# Nanobody mutations at a strand surface of the chaperone IbpA

The target is IbpA, an HSP20 family molecular chaperone from Anaerolineae; the sequence shown may be one domain of it. The nanobody is modelled against a site made mainly of β-strands, bordered by loop and helix residues.

Target sequence: MDEFEKREQSRGTIKVTAQIVNLKLRYTPHAWHPATDLFETADEYLIKVEIAGLNEEDITVCIEGNSVLVSGERPLVNPDGAFHRLEIPYGEFNTMVDVPNDIDHKNIQAIYKNGFLEIRLPKILPVNIKVK

Starting nanobody sequence: QVQLVESGGGLVQPGGSLRLSCAASGFTISNRLMGWYRQAPGKQRELVARFFNGGALNYADSVKGRFTISGDNAKNTVYLQMNSLKPEDTAVYYCNAPPMYRLGGGSSDGYWGQGTQVTVSS

A model of the two together, with the target as the first chain:
């Protein structure tokens, strides 16, 4: 969706955005929601979450069926002083993504690097039908 | 030992209400994805509702507006309030805690309860 349509449809696109991202209608009252992409190749789904400023141990991934929940907490580390602008979200976060087709739970991989979490979710594919 | 114990099922007339409970032991429900599923005879198990950190995440379309998932961290219990029940809601209802993976180590298995029967019949 281009920037013009997003601005005009902030309330009117909640339904469409919620179906694609599934975040704004289902988050906890006190959690923030990192930007999240779902990308698909022939063999896998790729989830990419923009979530800087964490250690790997601060990130939890829950997977149930075709749903992937990413959660954790980003602590505010410099409380002394006064904010003149405070726009970076801190505290508990989550984001949940539903993938369209069944995934191979045994071979899921996750890598956190450069402020991005990438989750690779291999598809369950028919035997003898794999196109390069 | 991890256990999920469902209760509150039973026989109810159409339009009636039931409240299911899922008491968890061996882990805390705080910061844990929890869910209710149901399975009608001859059908696949289907999602009803998911709960995370004090709030509902999503509901199946067939139960939106009628069912409410909630939790009580002090009792380590997740609830499903079912209102305006229909015969189509007849099923065994299961509580679930999906697998949890931590980057850098410290993962947890998924768990299912034994289920509680809900029957909606006139």
């Amino acid at each position: 969706m281009d920037e013009f349509e997003k601005r005009e449809q902030s309330r009117g696109t909640i339904k469409v955005t919620a179906q694609i991202v599934n975040l704004k209608l289902r988050y906890t009252p006190h959690a923030w929601h990192p930007a999240t992409d779902l990308f698909e190749t022939a063999d896998e789904y790729l989830i990419k979450v923009e979530i800087a400023g964490l250690n790997e141990e601060d990130i939890t991934v829950c997977i149930e069926g075709n749903s992937v929940l990413v959660s954790g907490e980003r602590p505010l580390v410099n409380p002394d002083g006064a904010f003149h602008r405070l726009e970076i979200p801190y505290g508990e976060f989550n984001t949940m993504v539903d993938v369209p087709n069944d995934i191979d739970h045994k071979n899921i991989q996750a890598i956190y690097k450069n402020g991005f979490l990438e989750i690779r979710l291999p598809k369950i594919l028919p035997v003898n039908i794999k196109v390069k | 030992q991890v256990q999920l114990v469902e209760s509150g099922g039973g026989l109810v007339q159409p339009g009636g209400s039931l409240r299911l409970s899922c008491a968890a032991s061996g882990f805390t429900i705080s910061n844990r994805l929890m869910g209710w599923y149901r399975q009608a005879p001859g059908k696949q198990r289907e999602l009803v509702a998911r709960f995370f950190n004090g709030g509902a995440l999503n509901y199946a379309d067939s139960v939106k507006g009628r069912f409410t998932i909630s939790g009580d961290n002090a009792k380590n219990t997740v609830y499903l309030q079912m209102n305006s029940l229909k015969p189509e809601d007849t099923a065994v209802y299961y509580c679930n805690a999906p697998p949890m993976y931590r980057l850098g180590g410290g993962s947890s298995d998924g768990y299912w309860g034994q289920g509680t029967q809900v029957t909606v019949s006139s």

All structures and effects on binding are computational predictions, not measurements. Numbering runs sequentially along each chain and follows no antibody scheme. Each candidate is compared with its parent sequence, the best design up to that point.

In the starting model, the binder's CDR3 forms backbone hydrogen bonds with target Ile59, Val61 and Ile63. CDR1 and CDR2 cover an adjoining surface that includes target Leu69 and Met96.

## CDR2 near target Met96

The first candidate, N58G, removes the side chain of binder Asn58, which only grazes target Met96. Predicted affinity is essentially unchanged, and the parent sequence is kept. Gly58 has no consistent target contact, the pose shifts, and binder Met100 loses its packing with target Cys62. The asparagine appears to contribute little.

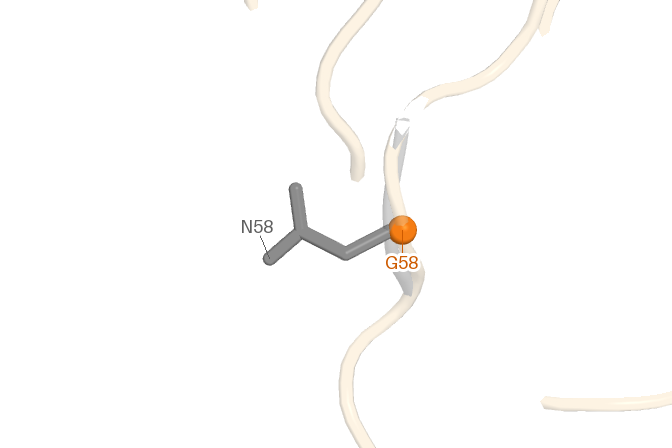
N58G, with the old binder laid onto the new pose and no target residue near enough to draw; close-ups show old side chains in gray, new ones in orange and target residues in blue. The close-ups each come from a single predicted structure, whose polar contacts are dashed; the discussion ignores those that don't recur across predictions.

L57P replaces binder Leu57, which rests against target Met96. Predicted affinity decreases, and the mutation is dropped. The nanobody can no longer be placed reliably. Proline restricts the backbone and lacks an amide hydrogen, so it may distort CDR2 as well as remove a hydrophobic contact.

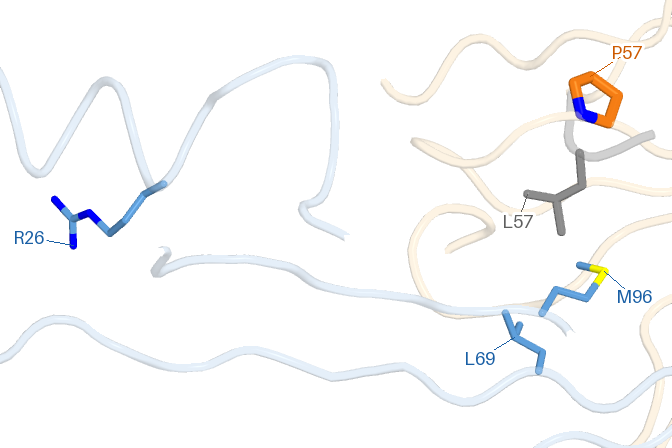
L57P with target Arg26, Leu69 and Met96.

## CDR3 beside target Thr60

M100F puts an aromatic ring in place of binder Met100, which lies against target Thr60 and Cys62. The candidate matches the parent sequence in silico and is not adopted. Phe100 covers the same residues, while binder Pro98 gains contact with target Cys62 and binder Pro99 loses its backbone bond to target Ile63. Either hydrophobic side chain seems to suit this patch.

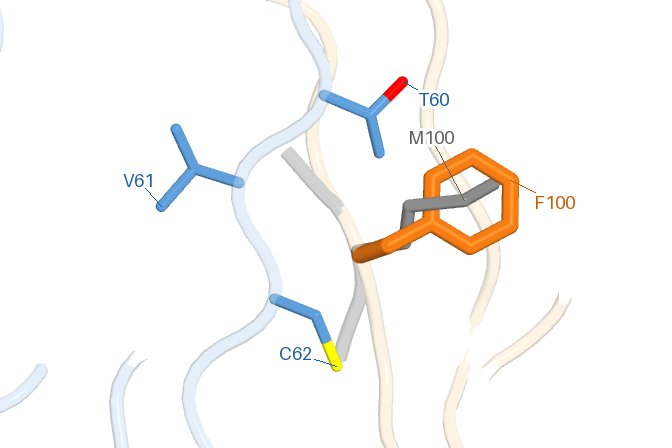
M100F with target Thr60, Val61 and Cys62.

Binder Arg102 hydrogen-bonds to target Thr60, and R102K exchanges it for another positive residue. Predicted affinity holds level, so arginine stays. Lys102 only brushes target Glu57, Ile59 and Thr60. The salt bridge from binder Arg50 to target Glu64 and the backbone bond from binder Pro99 also disappear, suggesting that neither is decisive here.

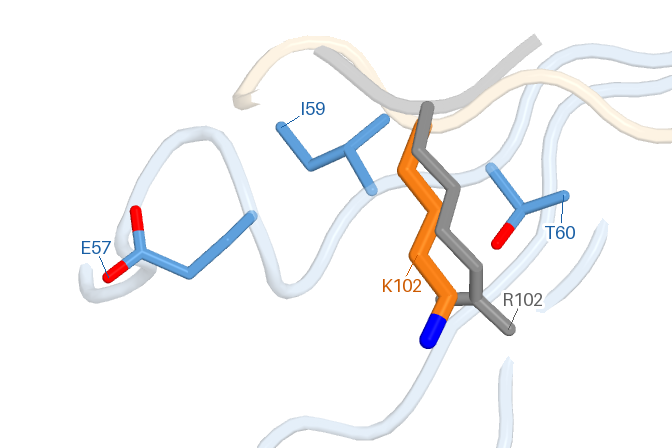
R102K with target Glu57, Ile59 and Thr60.

## The CDR1 and CDR2 rim

N31Y enlarges binder Asn31, a CDR1 residue in marginal contact with target Glu92. There is no clear change in predicted affinity, and the mutation is set aside. Tyr31 both hydrogen-bonds to that glutamate and packs against it. The cost of displacing water from a charged group may offset these new interactions.

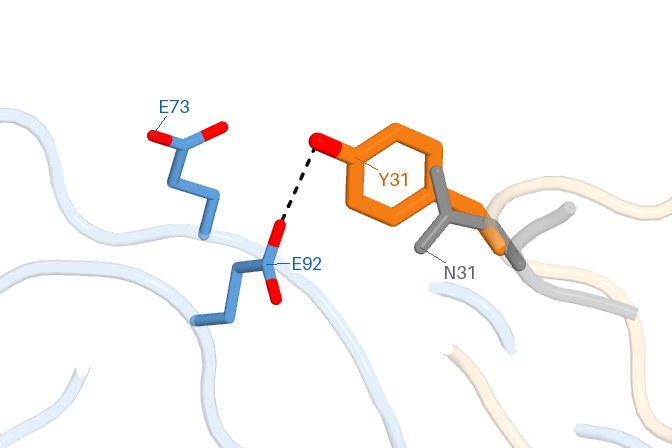
N31Y with target Glu73 and Glu92.

In CDR2, G55S adds a small polar side chain to binder Gly55, which skims target Thr28. This candidate performs like the parent sequence in silico and is not retained. Ser55 lightly touches target Pro29, and binder Pro99 again loses its backbone bond. The position is probably too peripheral for a hydroxyl to matter.

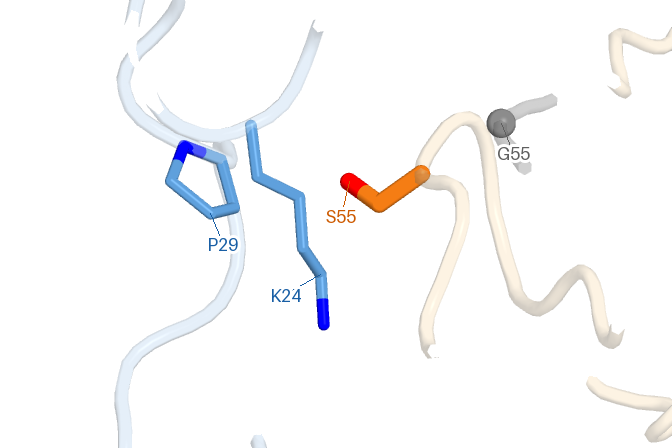
G55S with target Lys24 and Pro29.

## CDR2 and CDR3 across the strands

P99A replaces binder Pro99, whose backbone hydrogen-bonds to that of target Ile63. Predicted affinity stays about the same, leaving the parent sequence in place. Ala99 keeps the bond. Binder Leu103 gains contact with target Tyr112, and binder Trp112 with target Glu64, while that glutamate loses its interactions with binder Tyr37 and Arg50. The proline ring therefore appears dispensable.

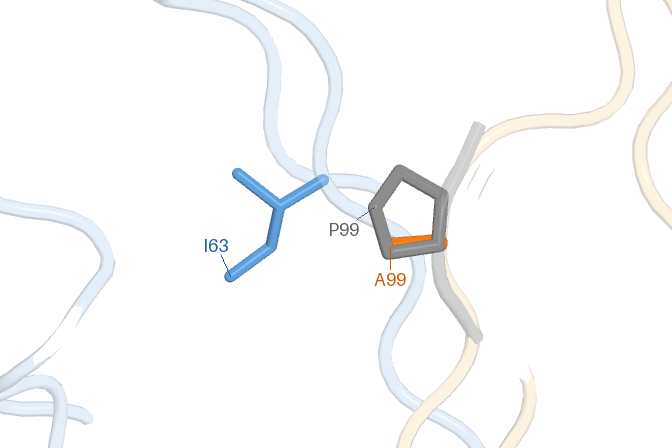
P99A with target Ile63.

F52I/P99F changes the same proline together with binder Phe52, which covers target Leu69, Ser71 and Asn94. Predicted affinity rises sharply, and the double mutant becomes the parent sequence. Phe99 retains the backbone bond to target Ile63 and now also packs against that residue, whereas Ile52 makes only glancing contact with target Leu69 and Ser71. At target Glu64, binder Trp112 gains contact while the Tyr37 hydrogen bond and Arg50 salt bridge from the binder are lost. Binder Leu57 also stops packing with target Met96.

A plausible source of the gain is hydrophobic surface buried by Phe99, which alanine could not supply. Neither mutation is tested alone, however, so the credit cannot be assigned.

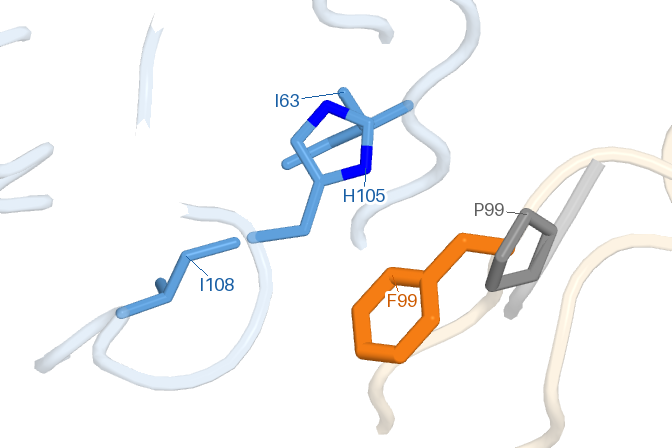
P99F with target Ile63, His105 and Ile108.

Y59R/Y101R converts two binder tyrosines to arginine. Tyr59 has no persistent target contact, while Tyr101 lies against target Val61 and shares a backbone hydrogen bond with it. The candidate underperforms by a wide margin in silico and is discarded. No dependable binding pose emerges. Replacing an aromatic ring with a charge beside the nonpolar valine could explain the loss, although Y59R may also disturb the nanobody itself.

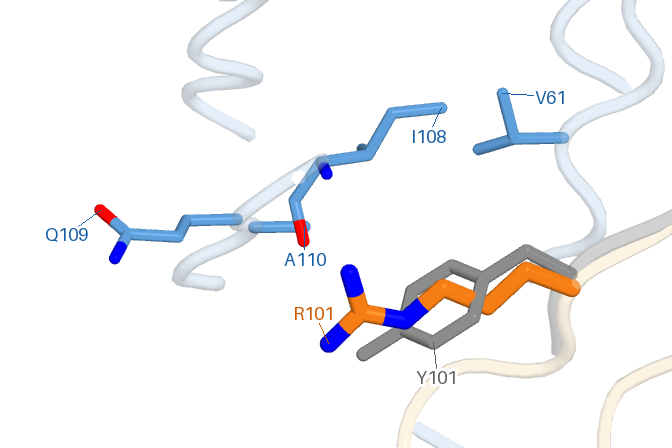
Y101R, laid onto the earlier design's pose, with target Val61, Ile108, Gln109 and Ala110.

A56V/L103A enlarges binder Ala56, which makes no regular contact with the target, and shortens binder Leu103. The leucine sits among target Glu56, Ile59, Ala110 and Leu117 and forms a backbone bond with that isoleucine. Predicted affinity falls steeply, so neither mutation is kept. The placement of the binder becomes uncertain. Alanine would leave a largely hydrophobic pocket underfilled, but an effect of valine on CDR2 cannot be excluded.

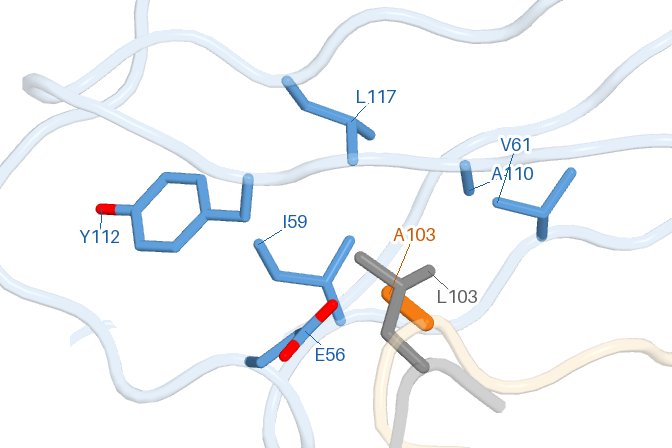
L103A with target Glu56, Ile59, Val61, Ala110, Tyr112 and Leu117.

R50V substitutes a short, branched side chain for binder Arg50, which hydrogen-bonds to target Ser67 and leans on target Met96. A large decrease in predicted affinity follows, and arginine is retained. The modelled complex is too uncertain to show new contacts. Valine offers no side-chain hydrogen bond and probably cannot reach the methionine. The parent sequence already lacks the salt bridge to target Glu64, so reach and hydrogen bonding are likelier explanations than that charge pair.

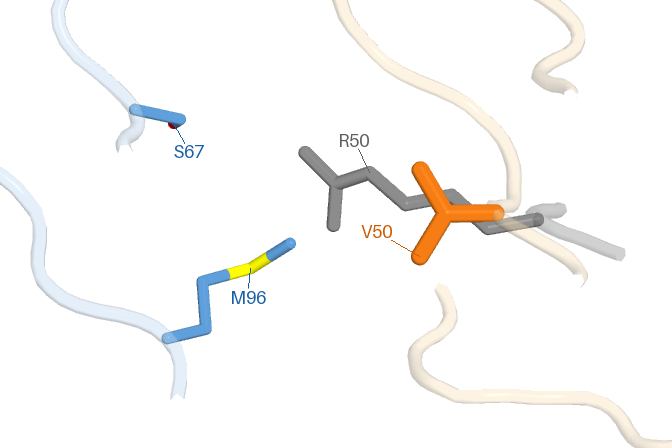
R50V with target Ser67 and Met96.

## Around target Leu69 and Glu64

I52L swaps binder Ile52, in light contact with target Leu69 and Ser71, for its isomer. Predicted affinity increases, and the mutation is carried forward. Leu52 touches the same residues just as lightly, so the contacts do not explain the gain. Moving the branch point away from the backbone may suit the local conformation.

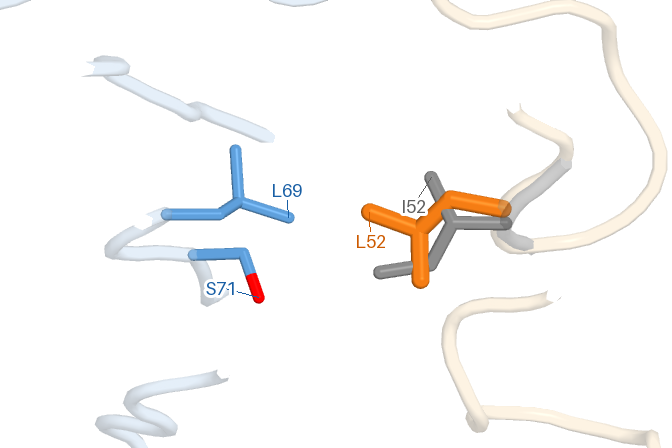
I52L with target Leu69 and Ser71.

P98A removes the ring of binder Pro98, which sits against target Glu64. This candidate outperforms the parent sequence in silico and replaces it. Ala98 is only loosely in touch with target Cys62, Ile63 and Glu64. Binder Leu52 now settles against target Leu69, while binder Tyr37 loses its packing with target Glu64. A smaller, less constrained residue may let the surrounding loops seat more favorably.

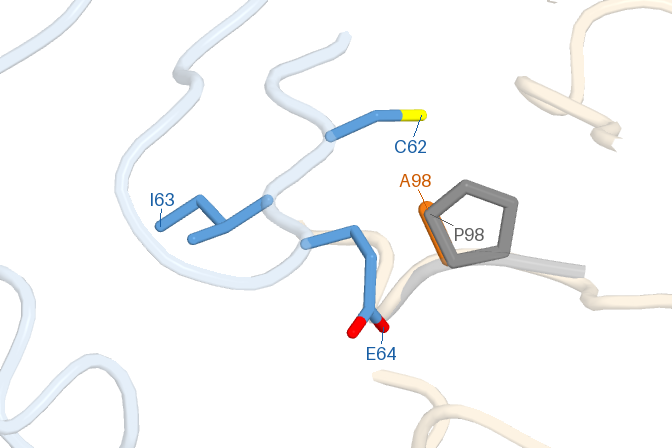
P98A with target Cys62, Ile63 and Glu64.

## The flanks at target Glu92 and His105

G54S introduces a hydroxyl at binder Gly54, which has no stable partner on the target. Predicted affinity is about level, and glycine remains. Both Ser54 and binder Asn53 gain hydrogen bonds to target Glu92. As with N31Y, bonds to this glutamate bring no clear benefit, perhaps because they merely replace bonds to water.

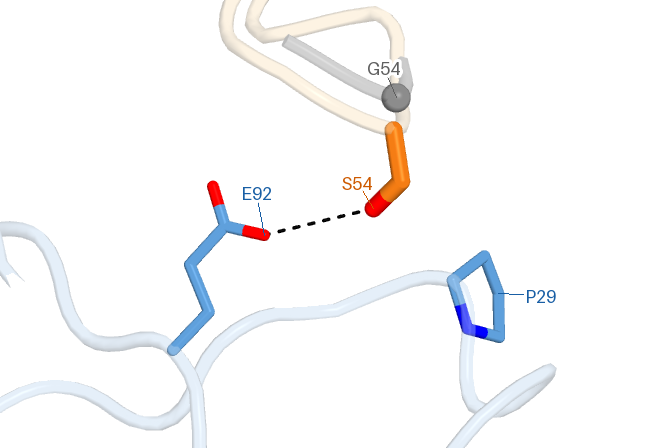
G54S with target Pro29 and Glu92.

F99W enlarges binder Phe99, which in the current parent sequence contacts target Ile63 and His105 and keeps its backbone bond to the isoleucine. The two designs are comparable in silico, so phenylalanine stays. Trp99 preserves these interactions and reaches target Ile108, but binder Tyr101 loses its packing with target Val61. The larger ring may simply trade one contact for another.

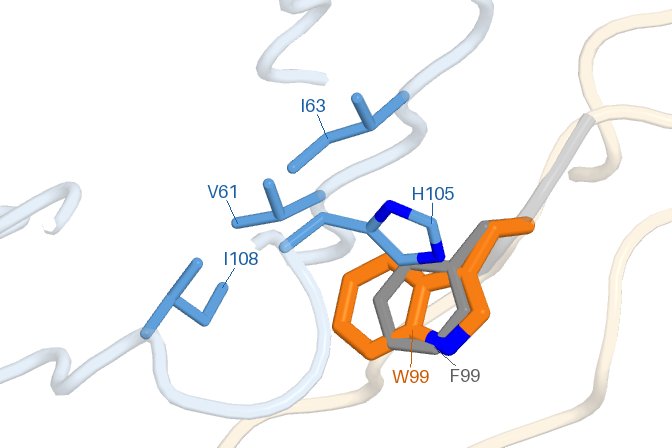
F99W with target Val61, Ile63, His105 and Ile108.

## The interface the predictions favor

The best design is the candidate that adds P98A, and it carries F52L/P98A/P99F relative to the start. Its predicted affinity is far higher than that of the starting nanobody, and its interface is modelled with confidence.

Final nanobody sequence: QVQLVESGGGLVQPGGSLRLSCAASGFTISNRLMGWYRQAPGKQRELVARFLNGGALNYADSVKGRFTISGDNAKNTVYLQMNSLKPEDTAVYYCNAAFMYRLGGGSSDGYWGQGTQVTVSS

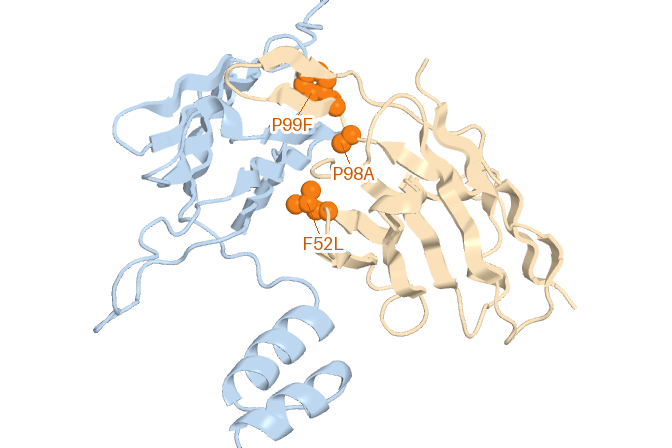
The whole final complex, with the target in pale blue, the binder in pale orange and side chains that differ from the start as orange spheres.

The predictions favor a CDR3 that pairs its backbone with target Ile59, Val61 and Ile63 and covers the nearby surface with hydrophobic side chains. On the binder, this means phenylalanine or tryptophan at 99, facing target Ile63 and His105, and methionine or phenylalanine at 100, over target Thr60 and Cys62. Binder Tyr101 lies against target Val61 and Ile108, and binder Leu103 occupies the pocket around target Ile59, Ala110 and Leu117. Alanine is preferred to proline at binder position 98.

In CDR2, the predictions favor the long, hydrogen-bonding Arg50 against target Ser67 and Met96, and leucine over isoleucine at 52. That leucine joins binder Leu33 and Leu57 around target Leu69. Target Glu64 is met by binder Asn96 and Trp112, with no salt bridge apparently needed.

The changes to avoid in the binder are proline at 57 and valine at 50. Arginine at 101 and alanine at 103 are also suspect, although each is tested only alongside another mutation. Extra hydrogen bonds to target Glu92 offer no clear gain in predicted affinity.